# Side-chain substitutions in a minibinder against a winged helix DNA-binding domain protein

The target was a winged helix DNA-binding domain protein from Pseudomonadota.

Target sequence: MDLEESLRCLQWHMWFRWREESQKSGSMDLTATELDYLYLVIAAEKPLRLADLADQMRVSRASASVMVRKLHLGGYLDKLSDSADGRSVLLAPTAKCSALIAEEKSIYAETAERISRALTPDELEDLDRLLKKARGSLECS

Starting binder sequence: SEELERMERRLERLERELEALDERYERAESKKEKRYTAWLYEKVAVMYITALMAYKKALEEAAQ

Folding the sequences together gives this model.
């Protein structure tokens, strides 16, 4: 069995799938800084104020305002009214923004499903067991 | 050409983002921060390779 070739094949498959999903979602046009903004909004337990986002990003409110406008026009953020303070807005992720986090999970789930269809249930159980054993020799931290 | 120069500037920006993310990964003190930074690095790396492939193709077309 050519394990090296199998690893190369899996590597290329995952890379191309990742690239295709990023192109489909439009996330290829985002910068690392823009992704940081979006992640903070997604990770927040409730909608964030602009001031909160600026503080967490360690930038001025002016810089955060420019970025938020760009991300809102790009369809990544919703601006919500703050009923307690009519002059401020709350920021929440759109479905497009939430899809950024789901990209990696969907690629792995789809790939696992394809592999599962090629195997019997017993083979899949063995594969899972053997991969878990092999991971103990790899730096998966 | 102006298109090639635009592509070069994008590649340079992405390279600097990857360098900054590598340094950020090294500075991260928690597993949660390291995992997030690695995820971000992979995302930007996909962007970089895609841009590099497009640039290589544009160079080949300009040479014809």
């Amino acid at each position: 069995m050519d394990l090296e070739e199998s690893l190369r094949c899996l590597q290329w498959h995952m890379w191309f799938r990742w690239r295709e999903e990023s192109q489909k979602s439009g996330s290829m046009d985002l910068t690392a800084t823009e992704l940081d903004y979006l992640y903070l909004v997604i990770a927040a337990e409730k909608p964030l104020r602009l001031a909160d986002l600026a503080d967490q990003m360690r930038v001025s409110r002016a810089s955060a305002s420019v970025m938020v406008r760009k991300l809102h026009l790009g369809g990544y953020l919703d601006k919500l009214s703050d009923s307690a303070d009519g002059r401020s807005v709350l920021l929440a992720p759109t479905a497009k923004c939430s899809a950024l986090i789901a990209e990696e999970k969907s690629i792995y789930a789809e790939t696992a499903e394809r592999i599962s269809r090629a195997l019997t249930p017993d083979e899949l159980e063995d594969l899972d067991r053997l991969l878990k054993k092999a991971r103990g020799s790899l730096e998966c931290s | 050409s102006e298109e090639l120069e635009r592509m070069e500037r994008r590649l340079e920006r992405l390279e600097r983002e990857l360098e900054a993310l590598d340094e950020r990964y090294e500075r991260a003190e928690s597993k949660k921060e390291k995992r997030y930074t690695a995820w971000l690095y992979e995302k930007v790396a996909v962007m970089y390779i895609t841009a590099l492939m497009a640039y290589k193709k544009a160079l080949e077309e300009a040479a014809q």

All structures and all changes in binding described here came from computation, not from experiment.

## Binder positions facing target W15, D36 and Y39

The first design carried I49K, in the binder's second helix, and its predicted affinity was essentially unchanged. Lysine lay against target W15 as isoleucine had, probably because its long aliphatic stem can also cover an aromatic ring. Binder E17 gained a contact with target T31, but the starting sequence remained the working design.

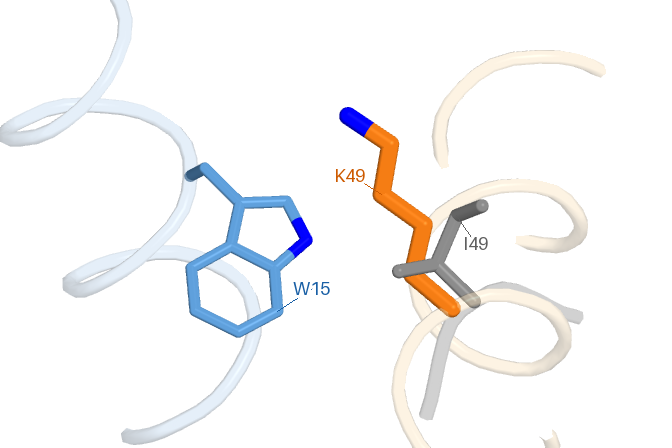
The I49K substitution beside target W15, with the old side chain in gray, the new one in orange and the target residue in blue. In every panel, a dashed line is a polar contact in that particular model; the text goes by what most predictions agree on, which may be fewer bonds.

Y36I, also in the second helix, lowered predicted affinity and was discarded. The tyrosine had formed a hydrogen bond with target D36 and rested against target Y39, whereas the variant could not be placed reliably on the target. Isoleucine is shorter and has no polar group, so the loss of these interactions was a plausible cause.

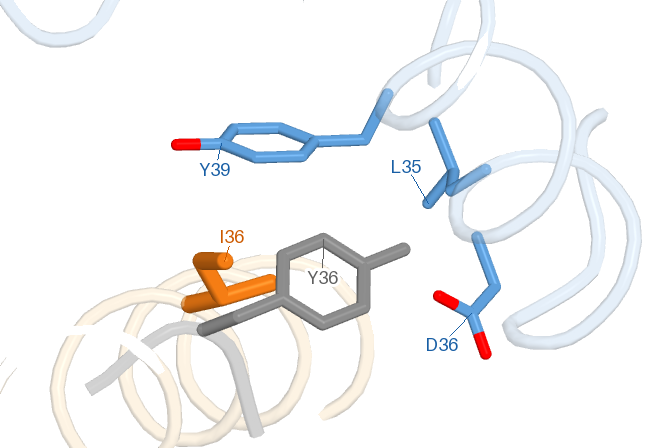
The Y36I substitution, shown with target L35, D36 and Y39.

When Y36R was combined with I49K, predicted affinity rose, and both substitutions entered the working design. Arginine replaced the hydrogen bond to target D36 with a salt bridge, kept the contact with target Y39 and also reached target L40, while binder K49 stayed against target W15. Elsewhere, binder W39 gained contacts with target L35, Y39 and L100. Binder R10 and K43 lost their hydrogen bonds to the target's M28 backbone and S22, respectively, and binder L40 lost touch with target A32. Because I49K alone had been neutral, the gain probably came from the arginine, whose charge complements an aspartate.

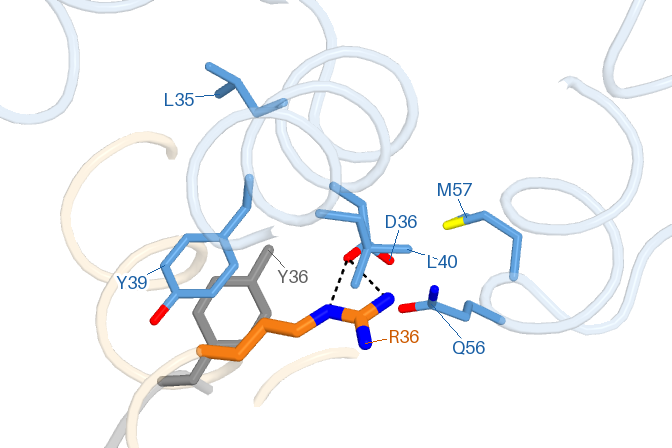
The Y36R substitution among target L35, D36, Y39, L40, Q56 and M57.

## The target backbone from S27 to L30

Predicted affinity rose again with M47Q, in the second helix, and the substitution was kept. Methionine had offered only nonpolar contact with target M28. Glutamine preserved that contact and added hydrogen bonds to the backbone of target S27 and L30. Where a helix gives way to a loop, backbone groups are often free to take a partner, which may explain why an amide of similar length suited this site.

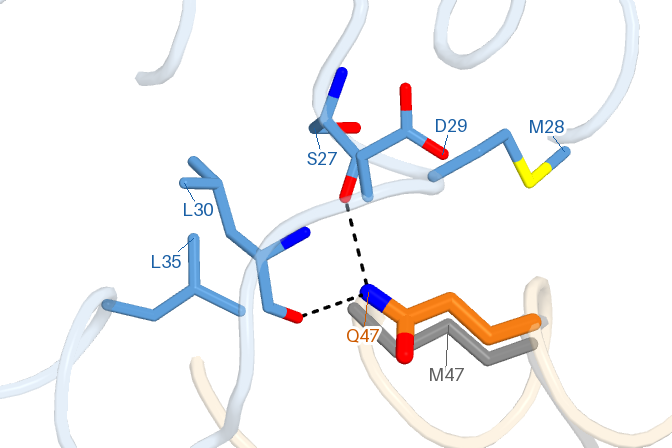
The M47Q substitution with target S27, M28, D29, L30 and L35.

## The surface spanning target W18, D36 and E104

The next design joined E17Y in the first helix to L40R and E42R in the second, and predicted affinity fell sharply. In the working design, binder E17 had only grazed target A32, binder L40 had lain against target L35 and D36, and binder E42 had touched target W18 while close to the like charge of target E104. The variant gave no dependable model of the complex. A long, charged arginine may have fitted poorly in the leucine's place, but the effects could not be separated, and none of the substitutions was retained.

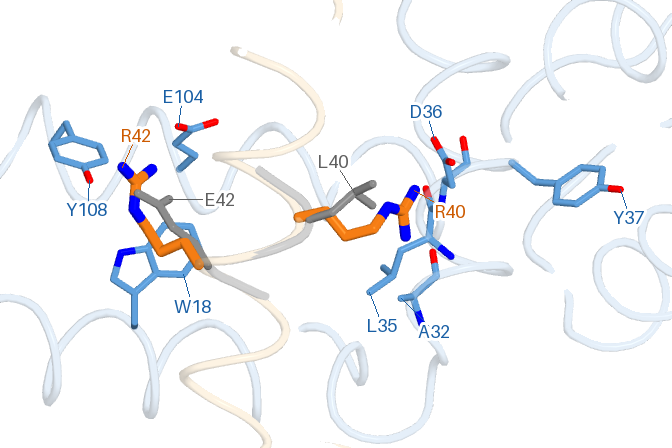
E42R and L40R, laid onto the earlier design's pose, with target W18, A32, L35, D36, Y37, E104 and Y108.

K43R, in the second helix, raised predicted affinity and was carried forward. Both residues formed a salt bridge with target E103 and a hydrogen bond to the backbone of target L100, but arginine lay against target W18 where lysine had touched target L35. Binder V46 meanwhile lost a contact with target W15. The flat guanidinium group of arginine pairs well with tryptophan rings, and this may have accounted for the gain.

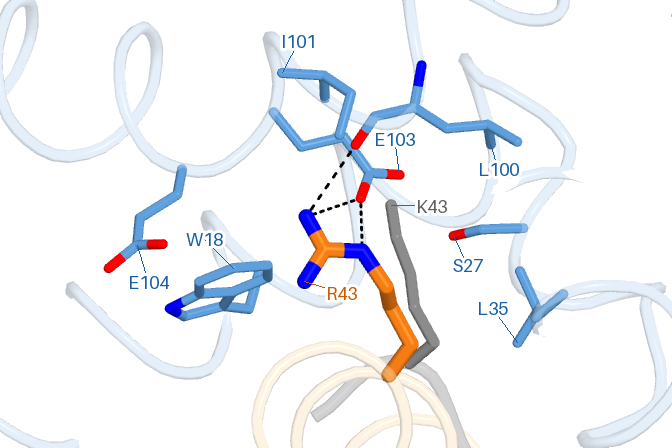
The K43R substitution among target W18, S27, L35, L100, I101, E103 and E104.

Reversing a charge with R36E caused a large fall in predicted affinity, so the arginine stayed. Glutamate still touched target Y39, but it lost the contact with target L40 and put a negative charge beside target D36 in place of the salt bridge. A new contact between binder V46 and target R19 evidently did not compensate. Together with the tyrosine and isoleucine results, this suggested that the position needed a hydrogen-bond donor able to reach the aspartate, preferably a positively charged one.

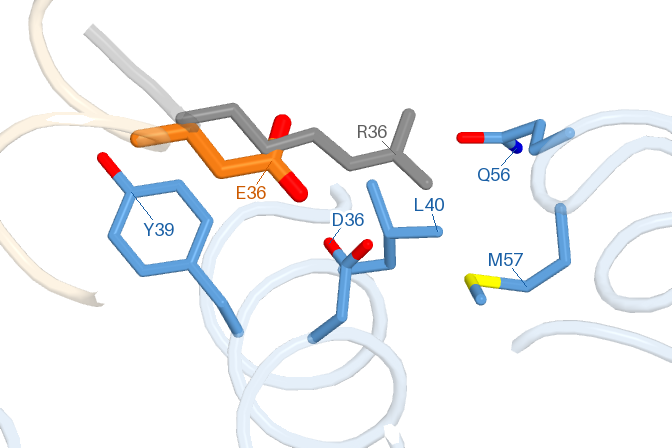
The R36E substitution with target D36, Y39, L40, Q56 and M57.

Pairing Y25F in the first helix with E42K left predicted affinity about where it was, and neither was adopted. Binder position 25 had no lasting contact with the target as either residue. At binder position 42, lysine kept the contact with target W18 and removed the like charge near target E104, although it formed no salt bridge. Either this relief was worth little or Y25F offset it.

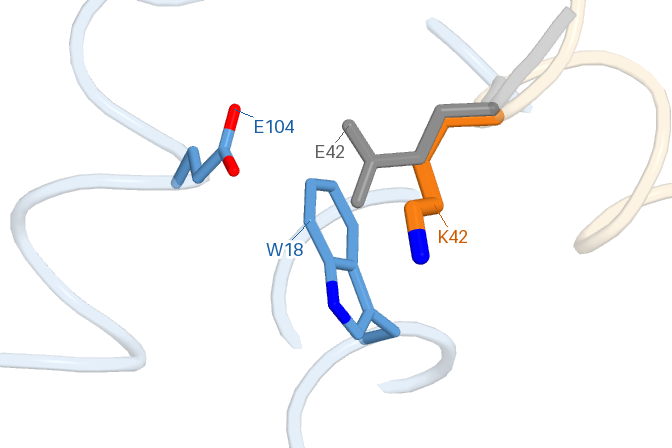
The E42K substitution with target W18 and E104.

## Outlying binder positions and the contacts with target A32 and D36

Predicted affinity fell with D22Q, in the first helix, and the working design was left as it was. Neither aspartate nor glutamine engaged the target consistently, so the contacts did not explain the result.

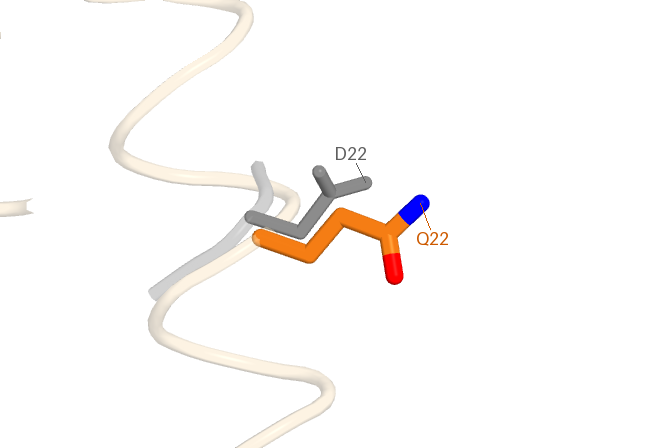
The D22Q substitution, with no target residue near enough to be drawn.

V44A, in the second helix, also reduced predicted affinity and was set aside. Valine had rested on target A32, whereas alanine made no stable contact, although binder R10 regained its hydrogen bond to the backbone of target M28. The target's alanine projects very little, so the binder probably had to supply the bulk that closed the gap.

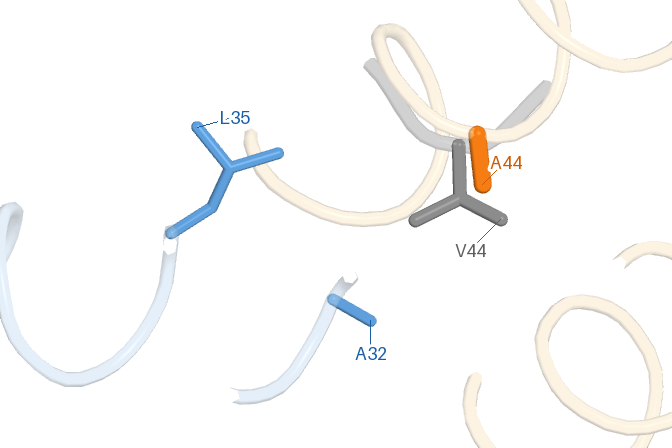
The V44A substitution beside target A32 and L35.

A steep drop in predicted affinity followed R24I, which was likewise discarded. From the first helix, the arginine had formed a salt bridge with target D36, and isoleucine made no lasting contact in its place. The aspartate thus appeared to be an anchor for both binder helices, with binder R36 unable to make up for the absence of R24.

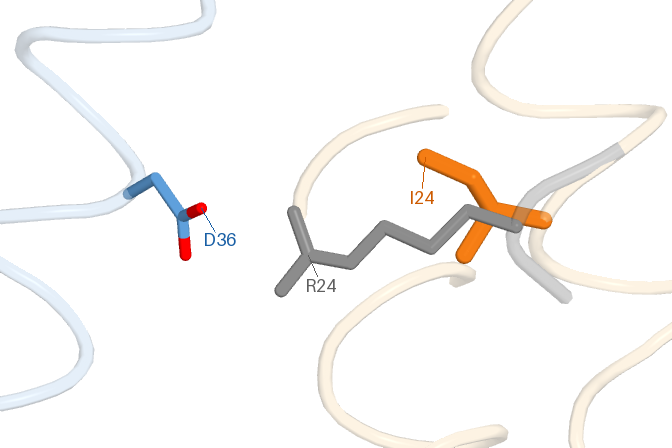
The R24I substitution with target D36.

K57E, toward the end of the second helix, made no appreciable difference to predicted affinity and was not taken forward. Neither residue held a contact with the target, which was consistent with the tolerance of a reversed charge. Binder E17 gained a hydrogen bond to the backbone of target A32 without evident benefit.

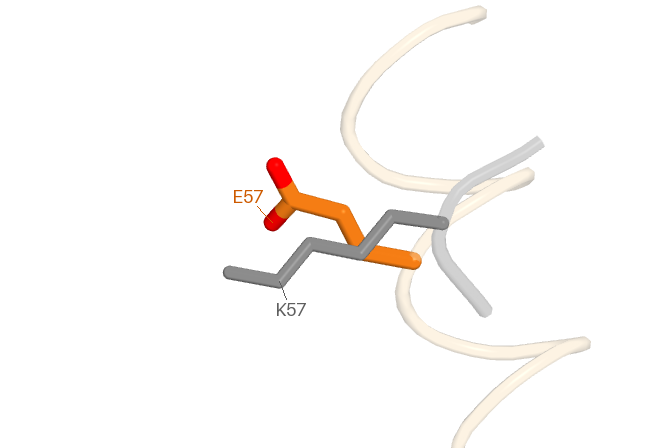
The K57E substitution, with no target residue close enough to appear.

## The central face of the binder's second helix

With R36Q and K49D together, predicted affinity fell far below that of the working design, and both were dropped. Binder R36 had bridged to target D36 and touched target Y39 and L40, while binder K49 had covered target W15. No reliable arrangement emerged for the variant. Glutamine cannot form a salt bridge, and aspartate lacks the nonpolar surface shared by isoleucine and lysine, so either substitution could have contributed.

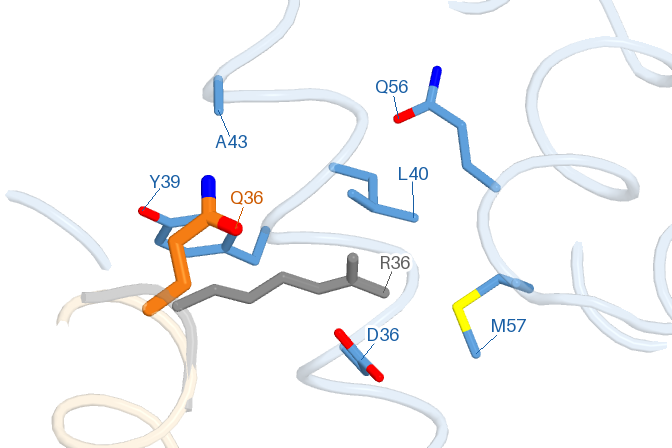
R36Q, laid onto the earlier design's pose, with target D36, Y39, L40, A43, Q56 and M57.

Predicted affinity held level in a design combining D22Q, E42K and K57E, which did not replace the working design. Here binder K42 touched target W18 and E104 and formed a salt bridge with the latter, while binder positions 22 and 57 still had no steady partner. Since D22Q alone had been unfavorable and K57E alone neutral, the new salt bridge may have balanced the cost of D22Q.

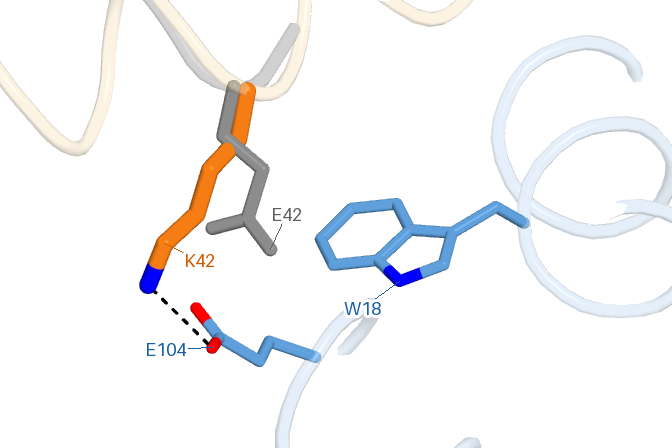
The E42K substitution in this design, shown with target W18 and E104.

L21M in the first helix, together with L40F, lowered predicted affinity greatly, and neither was kept. Binder L21 had made no persistent contact with the target, whereas binder L40 had sat against target L35 and D36. The variant could not be positioned with confidence. A phenyl ring may have been too bulky for that site, although an effect of the methionine on the binder's own fold could not be excluded.

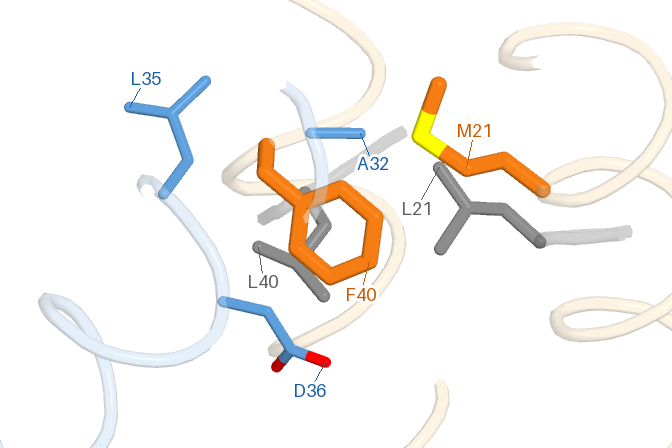
The L40F and L21M substitutions with target A32, L35 and D36.

The combination of W39F, E42M and R43K also brought a large fall in predicted affinity and was abandoned. Binder W39 had spanned target L35, Y39, L100 and I101, of which the smaller phenylalanine reached only Y39 and I101. Binder M42 kept the contact with target W18 without placing a like charge near target E104. Binder K43 retained target W18 and the salt bridge to E103 and touched target L35, but it hydrogen-bonded to target S27 instead of the L100 backbone. Added contacts from binder R10, E17 and V46 did not rescue the design. Lysine had already compared unfavorably with arginine at this position, and the smaller ring plausibly added to the loss.

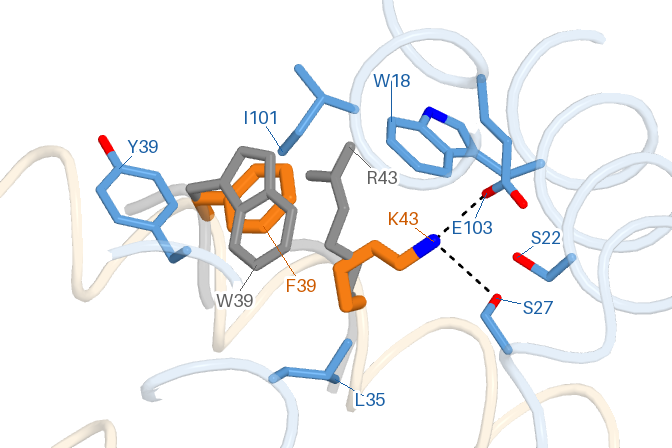
The R43K and W39F substitutions among target W18, S22, S27, L35, Y39, I101 and E103.

When L40I, E42K and K57E were made together, predicted affinity rose, and all three entered the working design. Isoleucine kept the leucine's contacts with target L35 and D36 and added target A32. Binder K42 gave up the contact with target W18 but lay against target E104, turning a repulsion into a salt bridge, and binder E57 had no stable partner. Binder E17 gained a hydrogen bond to the backbone of target A32, while binder W39 lost target I101. The added nonpolar contact and the new charge pair were both plausible contributors, but neither L40I nor E42K had been tested alone.

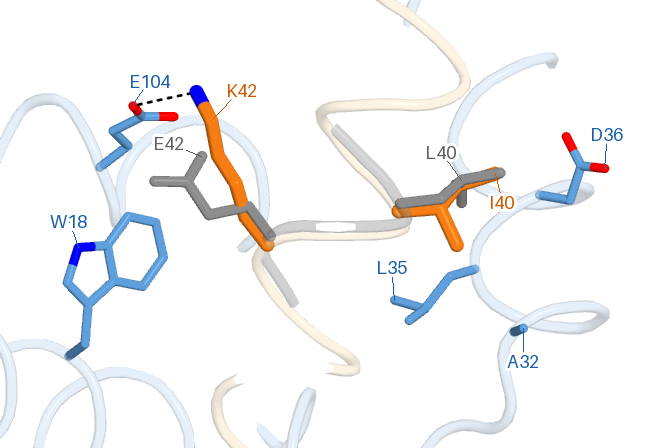
The L40I and E42K substitutions with target W18, A32, L35, D36 and E104.

## The interface as a whole

This design was the best overall. It carried Y36R, L40I, E42K, K43R, M47Q, I49K and K57E, its interface was modelled with confidence, and its predicted affinity was far above that of the starting binder.

Final binder sequence: SEELERMERRLERLERELEALDERYERAESKKEKRRTAWIYKRVAVQYKTALMAYKEALEEAAQ

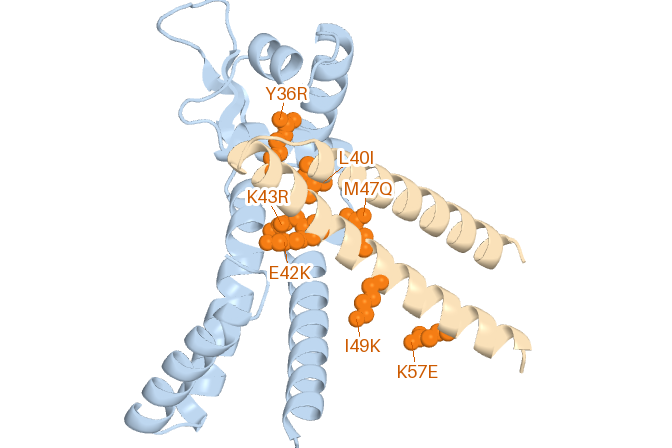
The whole final complex, with the target in pale blue, the binder in pale orange and the side chains that differ from the start as orange spheres.

The predictions favored a binder that met the target's acidic residues with long, positive side chains. Arginines at binder positions 24 and 36 shared target D36, and an arginine at binder position 43 paired with target E103 while lying against W18. Lysine at binder position 42 complemented target E104, although support for it came only from combined substitutions. At binder position 47, the preference was for a glutamine able to hydrogen-bond to the backbone of target S27 and L30.

Among these polar anchors, the favored design placed binder W39 across target L35, Y39 and L100, and the branched binder residues I40 and V44 against target A32. Binder V46, T50 and M53, which were never varied, together covered target W12, W15, W18, R19 and M28. Binder position 49 accepted either isoleucine or lysine against target W15, and binder position 57 tolerated either charge.

The predictions argued against an acidic or purely aliphatic residue in place of the binder's partners for target D36, against shortening binder V44 and, for reasons the contacts did not reveal, against D22Q. Less certainly, because the evidence came from combinations, they also disfavored arginine or phenylalanine at binder position 40, a smaller ring at position 39 and aspartate at position 49.